# Editing a minibinder against nitrogen regulatory protein P-II

The target is bacterial nitrogen regulatory protein P-II.

Target sequence: MFLIQAIIRPEKMAEVTDALAEADIQALTKVPVIGRGRQSGLKVGDICYKELPKEMIMTVVEDYMKDDAVQTIIKTARVGEGNRGDGRVFVIPVAESYNIRTGEQDDE

Starting binder sequence: SSLESKMIDNSIMQFESMLAQLEKAIEDDDAESHIAMVNFTLEQIDFLLNNAKLTKKQEKKLKELRKKFQELLEIFMEREEELEKEENQ

Computed backbone of the complex, before any changes:
């Protein structure tokens, strides 16, 4: 079981989620993220903020779906043949997973 | 509870895996995505430090990770500036 965390261009979100749904990956979380600057509220005066808005897709997939999920995201998230700033896919192993309602561990 | 403690340990392991991946990626031609991931990860670490019941060992580990991700943020911000200057030449 893997956690996929993909950082993508916000304007690509609809295409990526549609393509993932066609690959039977419908359970996902979308998180807006900022690609530049420190975490802080607004500072006035001599500090400038450059916000580089990105979107993060988070989904947990079984081992047999991981390669298809990764390739689906890569193909649909890129602009043309690929450009700097198109994004990055992180694949993280999930050691243990539990159902909160029942307290039961997933079958692995 | 022991379940909550196990879930926190799993999060710590995931942060360590992300840290290792990002440390290998410092010289990549795209720092924007790495900056976004570091910022997101710092928010998750801060959430746990402020809201979760942590053992002393877990708290120490999360504070060490926070410091390392803060250092990576500085490195990736400098890397992105370098990449922008190279594009403008």
């Amino acid at each position: 079981m893997f956690l996929i965390q993909a950082i993508i261009r916000p304007e690509k979100m609809a295409e990526v989620t549609d393509a993932l749904a066609e690959a039977d990956i419908q359970a996902l979380t979308k998180v807006p993220v900022i690609g530049r600057g420190r975490q802080s509220g607004l500072k006035v005066g001599d500090i400038c903020y450059k916000e580089l808005p990105k979107e993060m897709i988070m989904t947990v997939v079984e081992d047999y779906m991981k390669d298809d999920a990764v390739q689906t995201i890569i193909k649909t998230a890129r602009v043309g043949e690929g450009n700097r700033g198109d994004g990055r896919v992180f694949v993280i192993p999930v050691a243990e997973s539990y159902n909160i309602r029942t307290g039961e561990q997933d079958d692995e | 509870s022991s379940l909550e403690s196990k879930m926190i340990d799993n999060s710590i392991m995931q942060f360590e895996s992300m840290l290792a991946q990002l440390e290998k990626a410092i010289e990549d031609d795209d720092a924007e995505s790495h900056i976004a991931m570091v910022n997101f990860t710092l928010e998750q670490i801060d959430f746990l430090l402020n809201n979760a019941k942590l053992t002393k060992k877990q708290e120490k580990k999360l504070k060490e990770l926070r410091k390392k991700f803060q250092e990576l943020l500085e490195i990736f911000m400098e890397r992105e500036e370098e990449l922008e200057k190279e594009e403008n030449q």

All structures and outcomes here are computed predictions, with no binding measured.

## Step 1: Q21D

Our model suggests that Q21D severely hinders recognition of the target, so the starting design remains the reference. In binder helix 1, Gln21 hydrogen-bonds to the backbone of target Val91. Aspartate is shorter and lacks an amide donor, which may explain the loss, but the variant cannot be placed reliably enough to read its contacts.

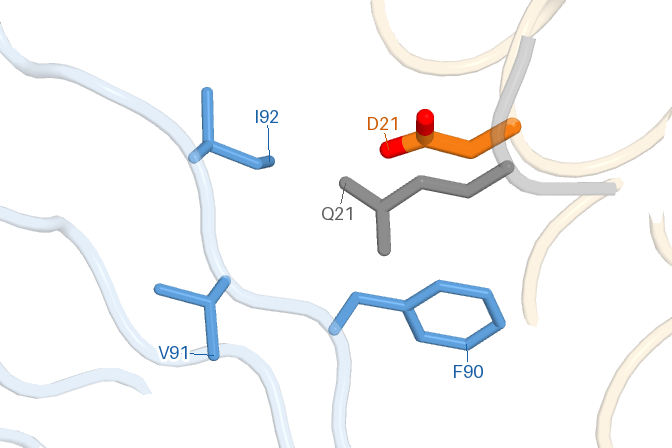
Q21D, with the old side chain gray, the new one orange, and target Phe90, Val91 and Ile92 blue. Throughout, dashed lines are the polar contacts of just the one model drawn; the text counts only contacts that most of the models share.

## Step 2: E84L

With E84L, interaction with the target is predicted to be essentially unaffected, and the reference stays. Position 84, in binder helix 3, loses its salt bridge to target Arg36. Binder Glu80 picks up that arginine, perhaps compensating.

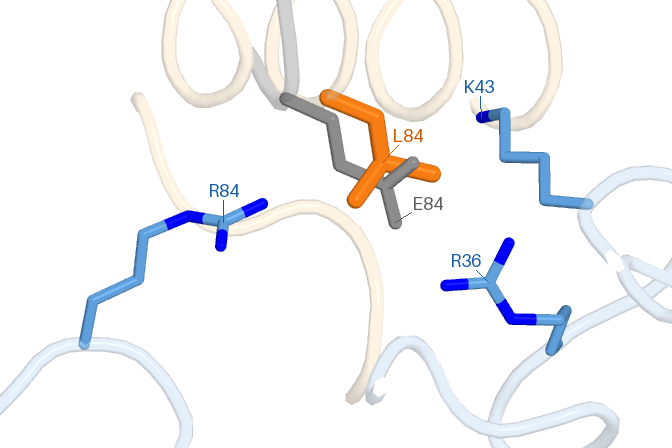
E84L beside target Arg36, Lys43 and Arg84.

## Step 3: S33T/F40Y

If S33T/F40Y is tested, it should come out ahead, and it becomes the reference. Both edits lie in binder helix 2. Thr33 keeps serine's contacts with target Ile7 and Gly87 and, a methyl group larger, also reaches Arg88. Binder Tyr40 still covers target Val31, Val33 and Met56, but leaves Met58. Either edit could account for the gain.

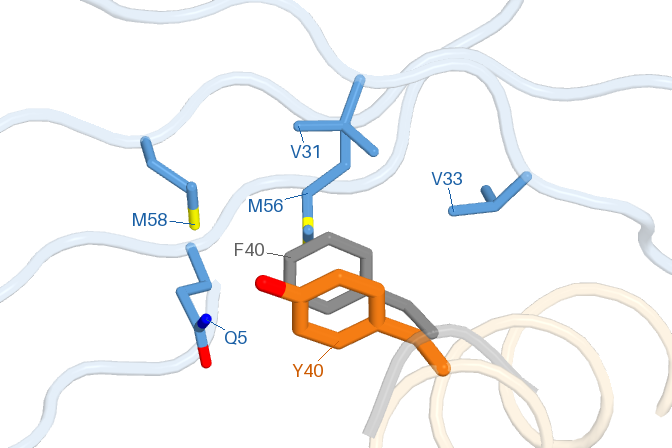
F40Y among target Gln5, Val31, Val33, Met56 and Met58.

## Step 4: E74K/E87D

For E74K/E87D, predicted binding holds steady, and neither helix 3 edit is kept. Binder position 74 has no lasting target contact in the reference or the variant. At position 87, the shorter acid preserves the salt bridge to target Arg84.

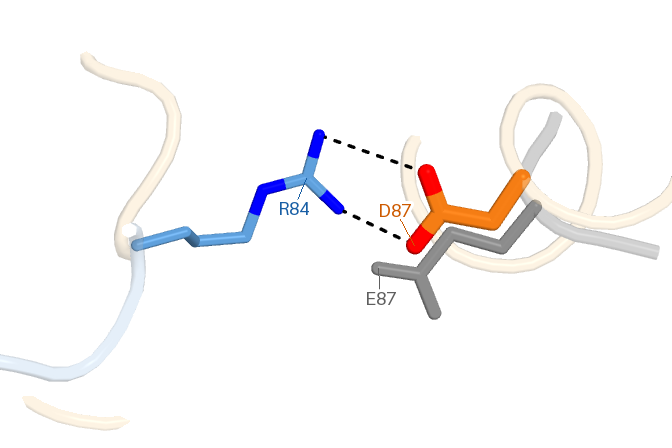
E87D beside target Arg84.

## Step 5: T33V/M37Q

The model suggests that T33V/M37Q greatly hinders recognition, and the pair is dropped. In binder helix 2, Val33 retains threonine's contacts and adds target Gly85, but lacks the hydroxyl. Binder Met37 lies against target Gln5, Ile7, Met56 and Phe90; glutamine hydrogen-bonds to Gln5 and loses Met56. Burying an amide in this largely hydrophobic patch may be costly, though the edits are not tried separately.

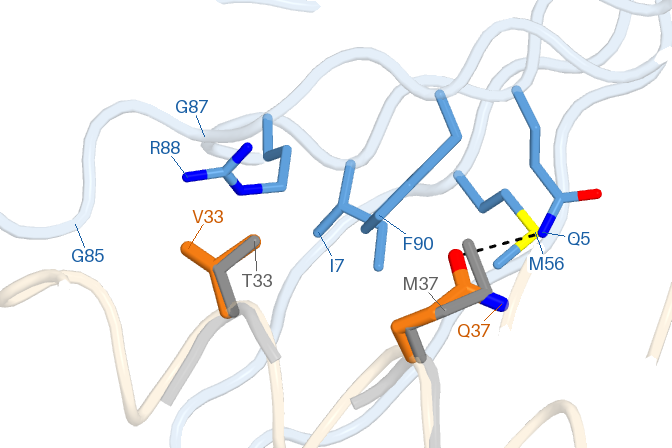
T33V/M37Q with target residues including Gln5, Ile7, Met56, Arg88 and Phe90.

## Step 6: A25L

With A25L, the modelled interaction is favoured, and this variant becomes the reference. Ala25, in binder helix 1, only grazes target Arg88, whereas leucine rests against it. Binder Glu32 also gains contact with target Gly85. Arginine has a hydrocarbon stem beneath its charged tip, which plausibly suits a larger nonpolar neighbour.

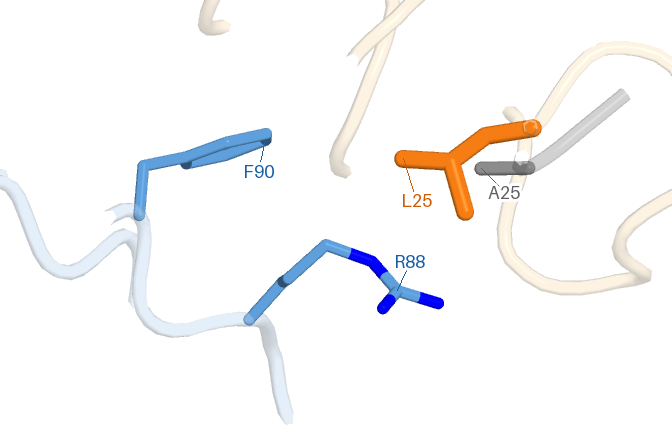
A25L beside target Arg88 and Phe90.

## Step 7: E87M

If tested, E87M should come out level with the reference, which is retained. The binder's salt bridge to target Arg84 gives way to a glancing contact, suggesting that this charge pair contributes little.

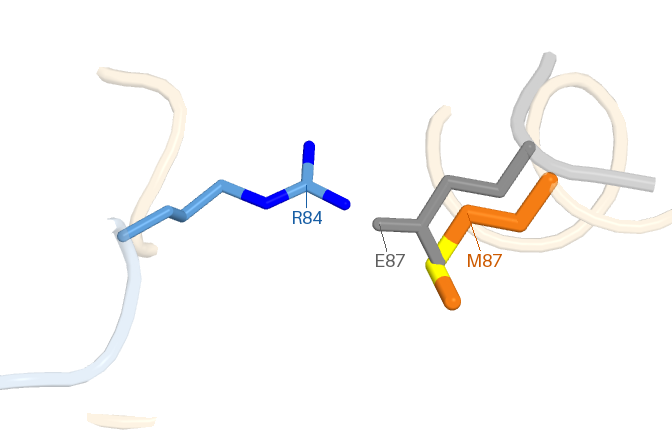
E87M near target Arg84, with the old binder overlaid on the new pose.

## Step 8: H34R/E87R

For H34R/E87R, predicted binding deteriorates sharply, so the reference stands. His34, in binder helix 2, nestles against target Arg88 and hydrogen-bonds to it, while its replacement finds no stable partner. Binder Arg87 brings positive charge up against target Arg84. Since step 7 tolerates losing that salt bridge, the likelier causes are the loss of His34, the new repulsion, or both.

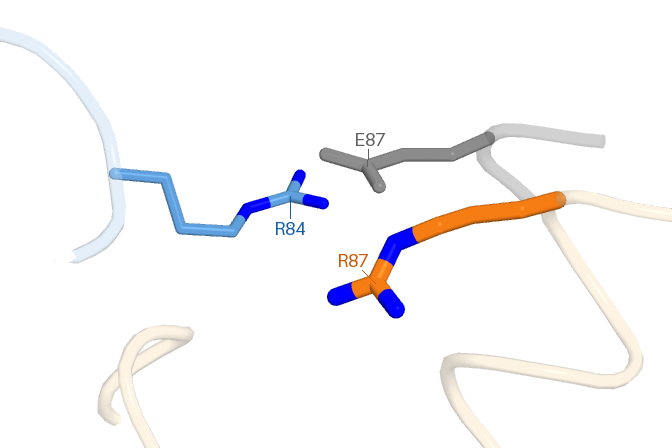
E87R beside target Arg84.

## Step 9: E80A/E81L

Our model suggests that E80A/E81L has little effect on recognition, and it is not carried forward. Binder helix 3 gives up salt bridges to target Arg84 and Arg38. Ala80 merely brushes target Arg36, while binder Leu81 meets target Tyr49. Binder Met77 and Glu84 now engage target Arg36, possibly offsetting the losses.

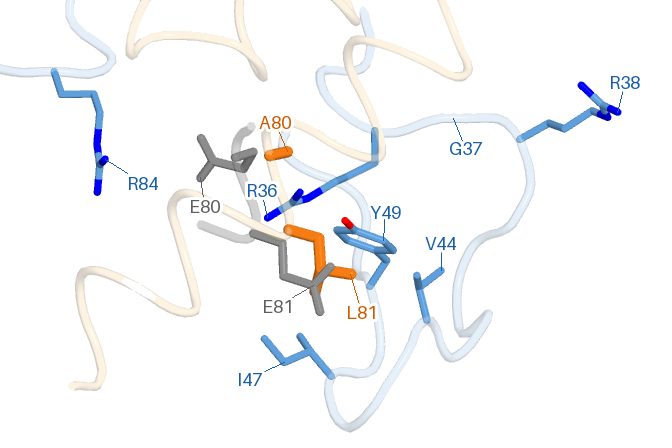
E80A/E81L with target residues including Arg36, Arg38, Tyr49 and Arg84.

## Step 10: E74V

With E74V, the interaction is expected to be unaffected, leaving the reference in place. Neither side chain holds a target contact at this helix 3 position, echoing step 4.

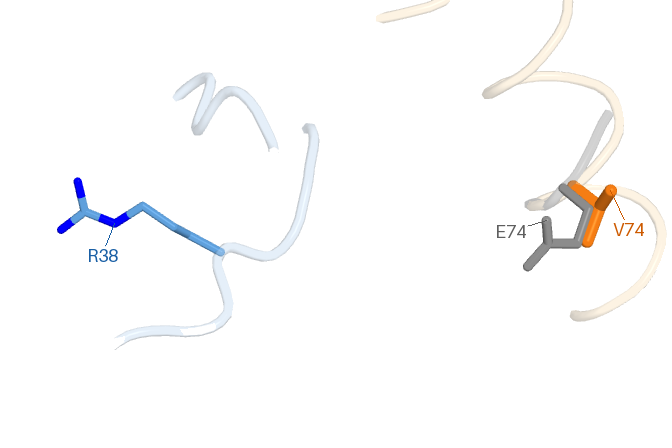
E74V near target Arg38.

## Step 11: E84D

In a test, E84D should finish about even with the reference, and it is not kept. Binder Glu84 only skims target Arg38 and Lys50, whereas aspartate forms a salt bridge with Lys50. Meanwhile binder Glu80 loses its bridge to target Arg84, so the changes may cancel.

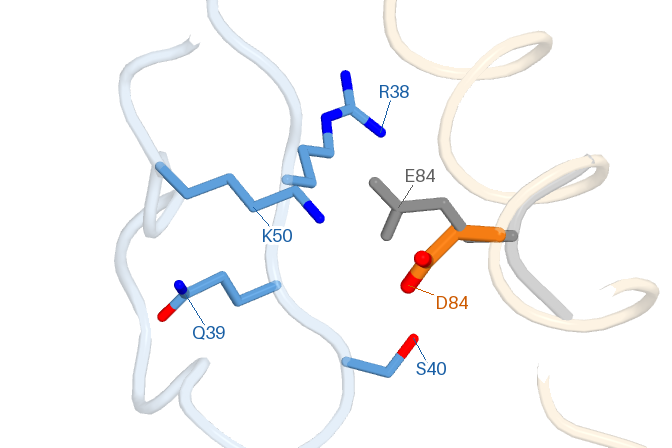
E84D near target Arg38, Gln39, Ser40 and Lys50.

## Step 12: D28F/E84D

For D28F/E84D, computed binding holds steady, and the reference is unchanged. Replacing Asp28, in a binder loop, removes a salt bridge to target Arg88, and binder Asp84 has no regular partner this time. New contacts from binder Leu25 to target Phe90 and binder Tyr40 to target Met58 may compensate.

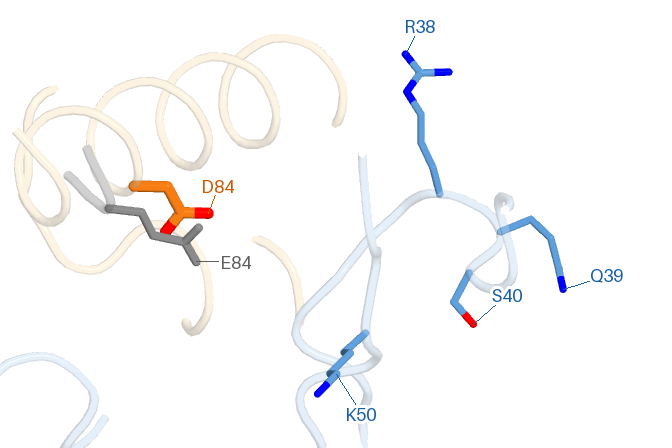
E84D with target Arg38, Gln39, Ser40 and Lys50.

## Step 13: K6R/E80F

The model suggests that K6R/E80F enhances recognition, making it the new reference. In binder helix 1, Lys6 hardly reaches target Glu96, but arginine forms a salt bridge with it, and binder Asn10 adds a hydrogen bond to the same acid. In helix 3, Phe80 trades the bridge to target Arg84 for a seat on target Gly37, Lys50 and Leu52. Glycine leaves room for a ring, and the other two offer hydrocarbon surface. The gain could come from either site or both.

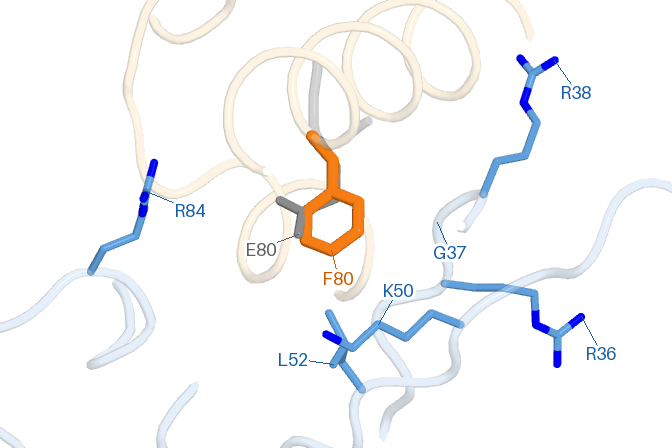
E80F with target residues including Gly37, Lys50, Leu52 and Arg84.

## Step 14: Q14Y/M77E

With Q14Y/M77E, the modelled interaction is strongly disfavoured, and both edits are discarded. In binder helix 1, Tyr14 keeps the contact with target Ile92 and hydrogen-bonds to target Gln5. However, binder Gln21 loses its bond to target Val91, and binder Met37 leaves Gln5. In helix 3, Glu77 swaps methionine's packing against target Gly37 and Arg38 for a salt bridge to Arg38. The new polar bonds apparently fail to repay what is displaced, though neither edit can be singled out.

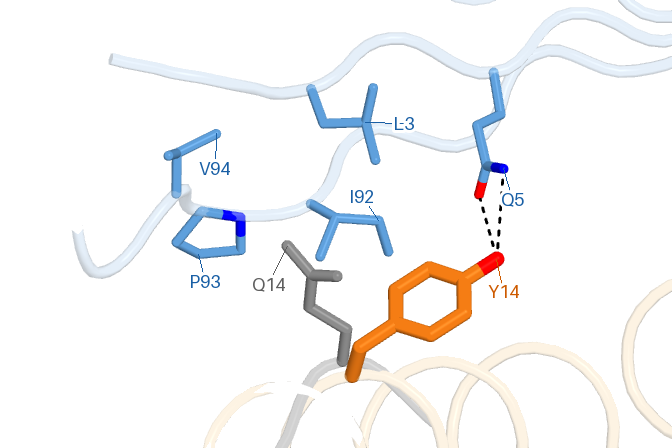
Q14Y among target Leu3, Gln5, Ile92, Pro93 and Val94.

## Step 15: Q70E

If Q70E is tested, it should come out level, so the reference stays. Neither glutamine nor glutamate at this helix 3 position maintains contact with the target.

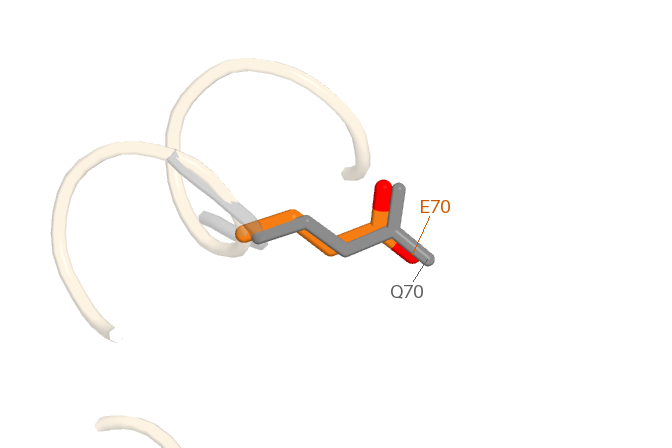
Q70E, with no target residue near enough to draw.

## Step 16: R6K/N10F

For R6K/N10F, predicted binding falls far below the reference, and the pair is rejected. Both helix 1 positions let go of target Glu96. Binder Gln14 and Met18 also lose target Ile92, and binder Ala36 loses target Ile7. Earlier references carry Lys6, which casts suspicion on the bulky, nonpolar Phe10, but that edit is never tried alone.

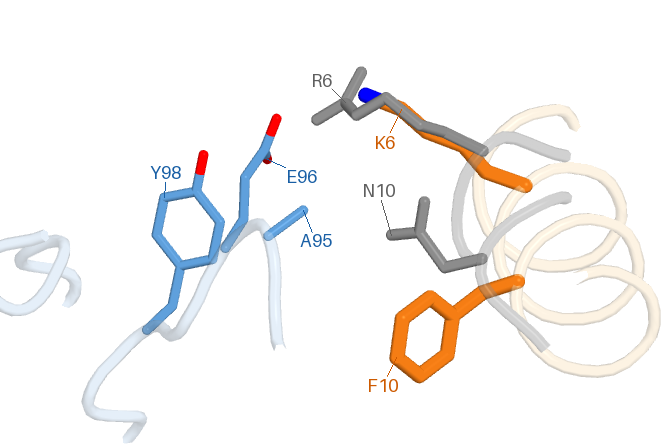
R6K/N10F near target Ala95, Glu96 and Tyr98.

## The final design

The best design is the reference from step 13, carrying K6R/A25L/S33T/F40Y/E80F. It is predicted to bind far better than the start, with a confidently modelled interface.

Final sequence: SSLESRMIDNSIMQFESMLAQLEKLIEDDDAETHIAMVNYTLEQIDFLLNNAKLTKKQEKKLKELRKKFQELLEIFMERFEELEKEENQ

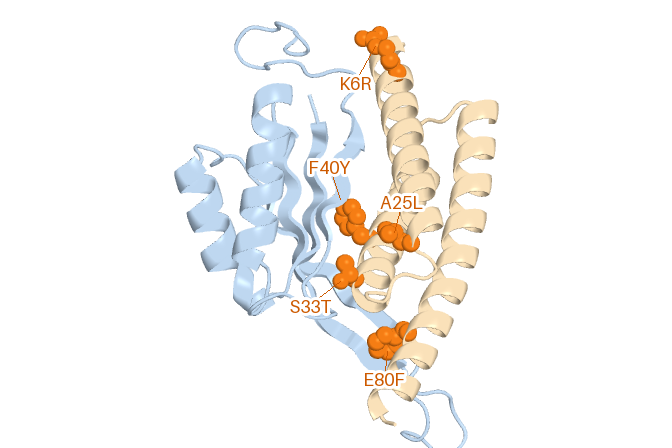
The final complex, with the target pale blue, the binder pale orange, and side chains that differ from the start as orange spheres.

## What this target wants from a binder

The predictions favour hydrophobic cover over the target's strands. Binder Met18, Leu22, Met37 and Tyr40 supply it across target Ile7, Val31, Val33, Met56, Phe90 and Ile92, with binder Met77 and Phe80 extending it around target Gly37. Target Arg88 suits close packing from binder Leu25, Thr33 and His34, of which the leucine is the only gain shown by a single edit.

They also favour well-placed polar groups: binder Gln21 to the backbone of target Val91, binder His34 to target Arg88, and binder Arg6 and Asn10 to target Glu96. The acids at binder positions 28, 74, 80, 81, 84 and 87 appear replaceable.

The clearest edit to avoid is aspartate at binder position 21. Paired edits also argue, less directly, against making Met37 or Met77 polar, replacing Thr33 with valine, placing aromatic rings at 10 or 14, and introducing arginine at 34 or 87 beside the target's own arginines.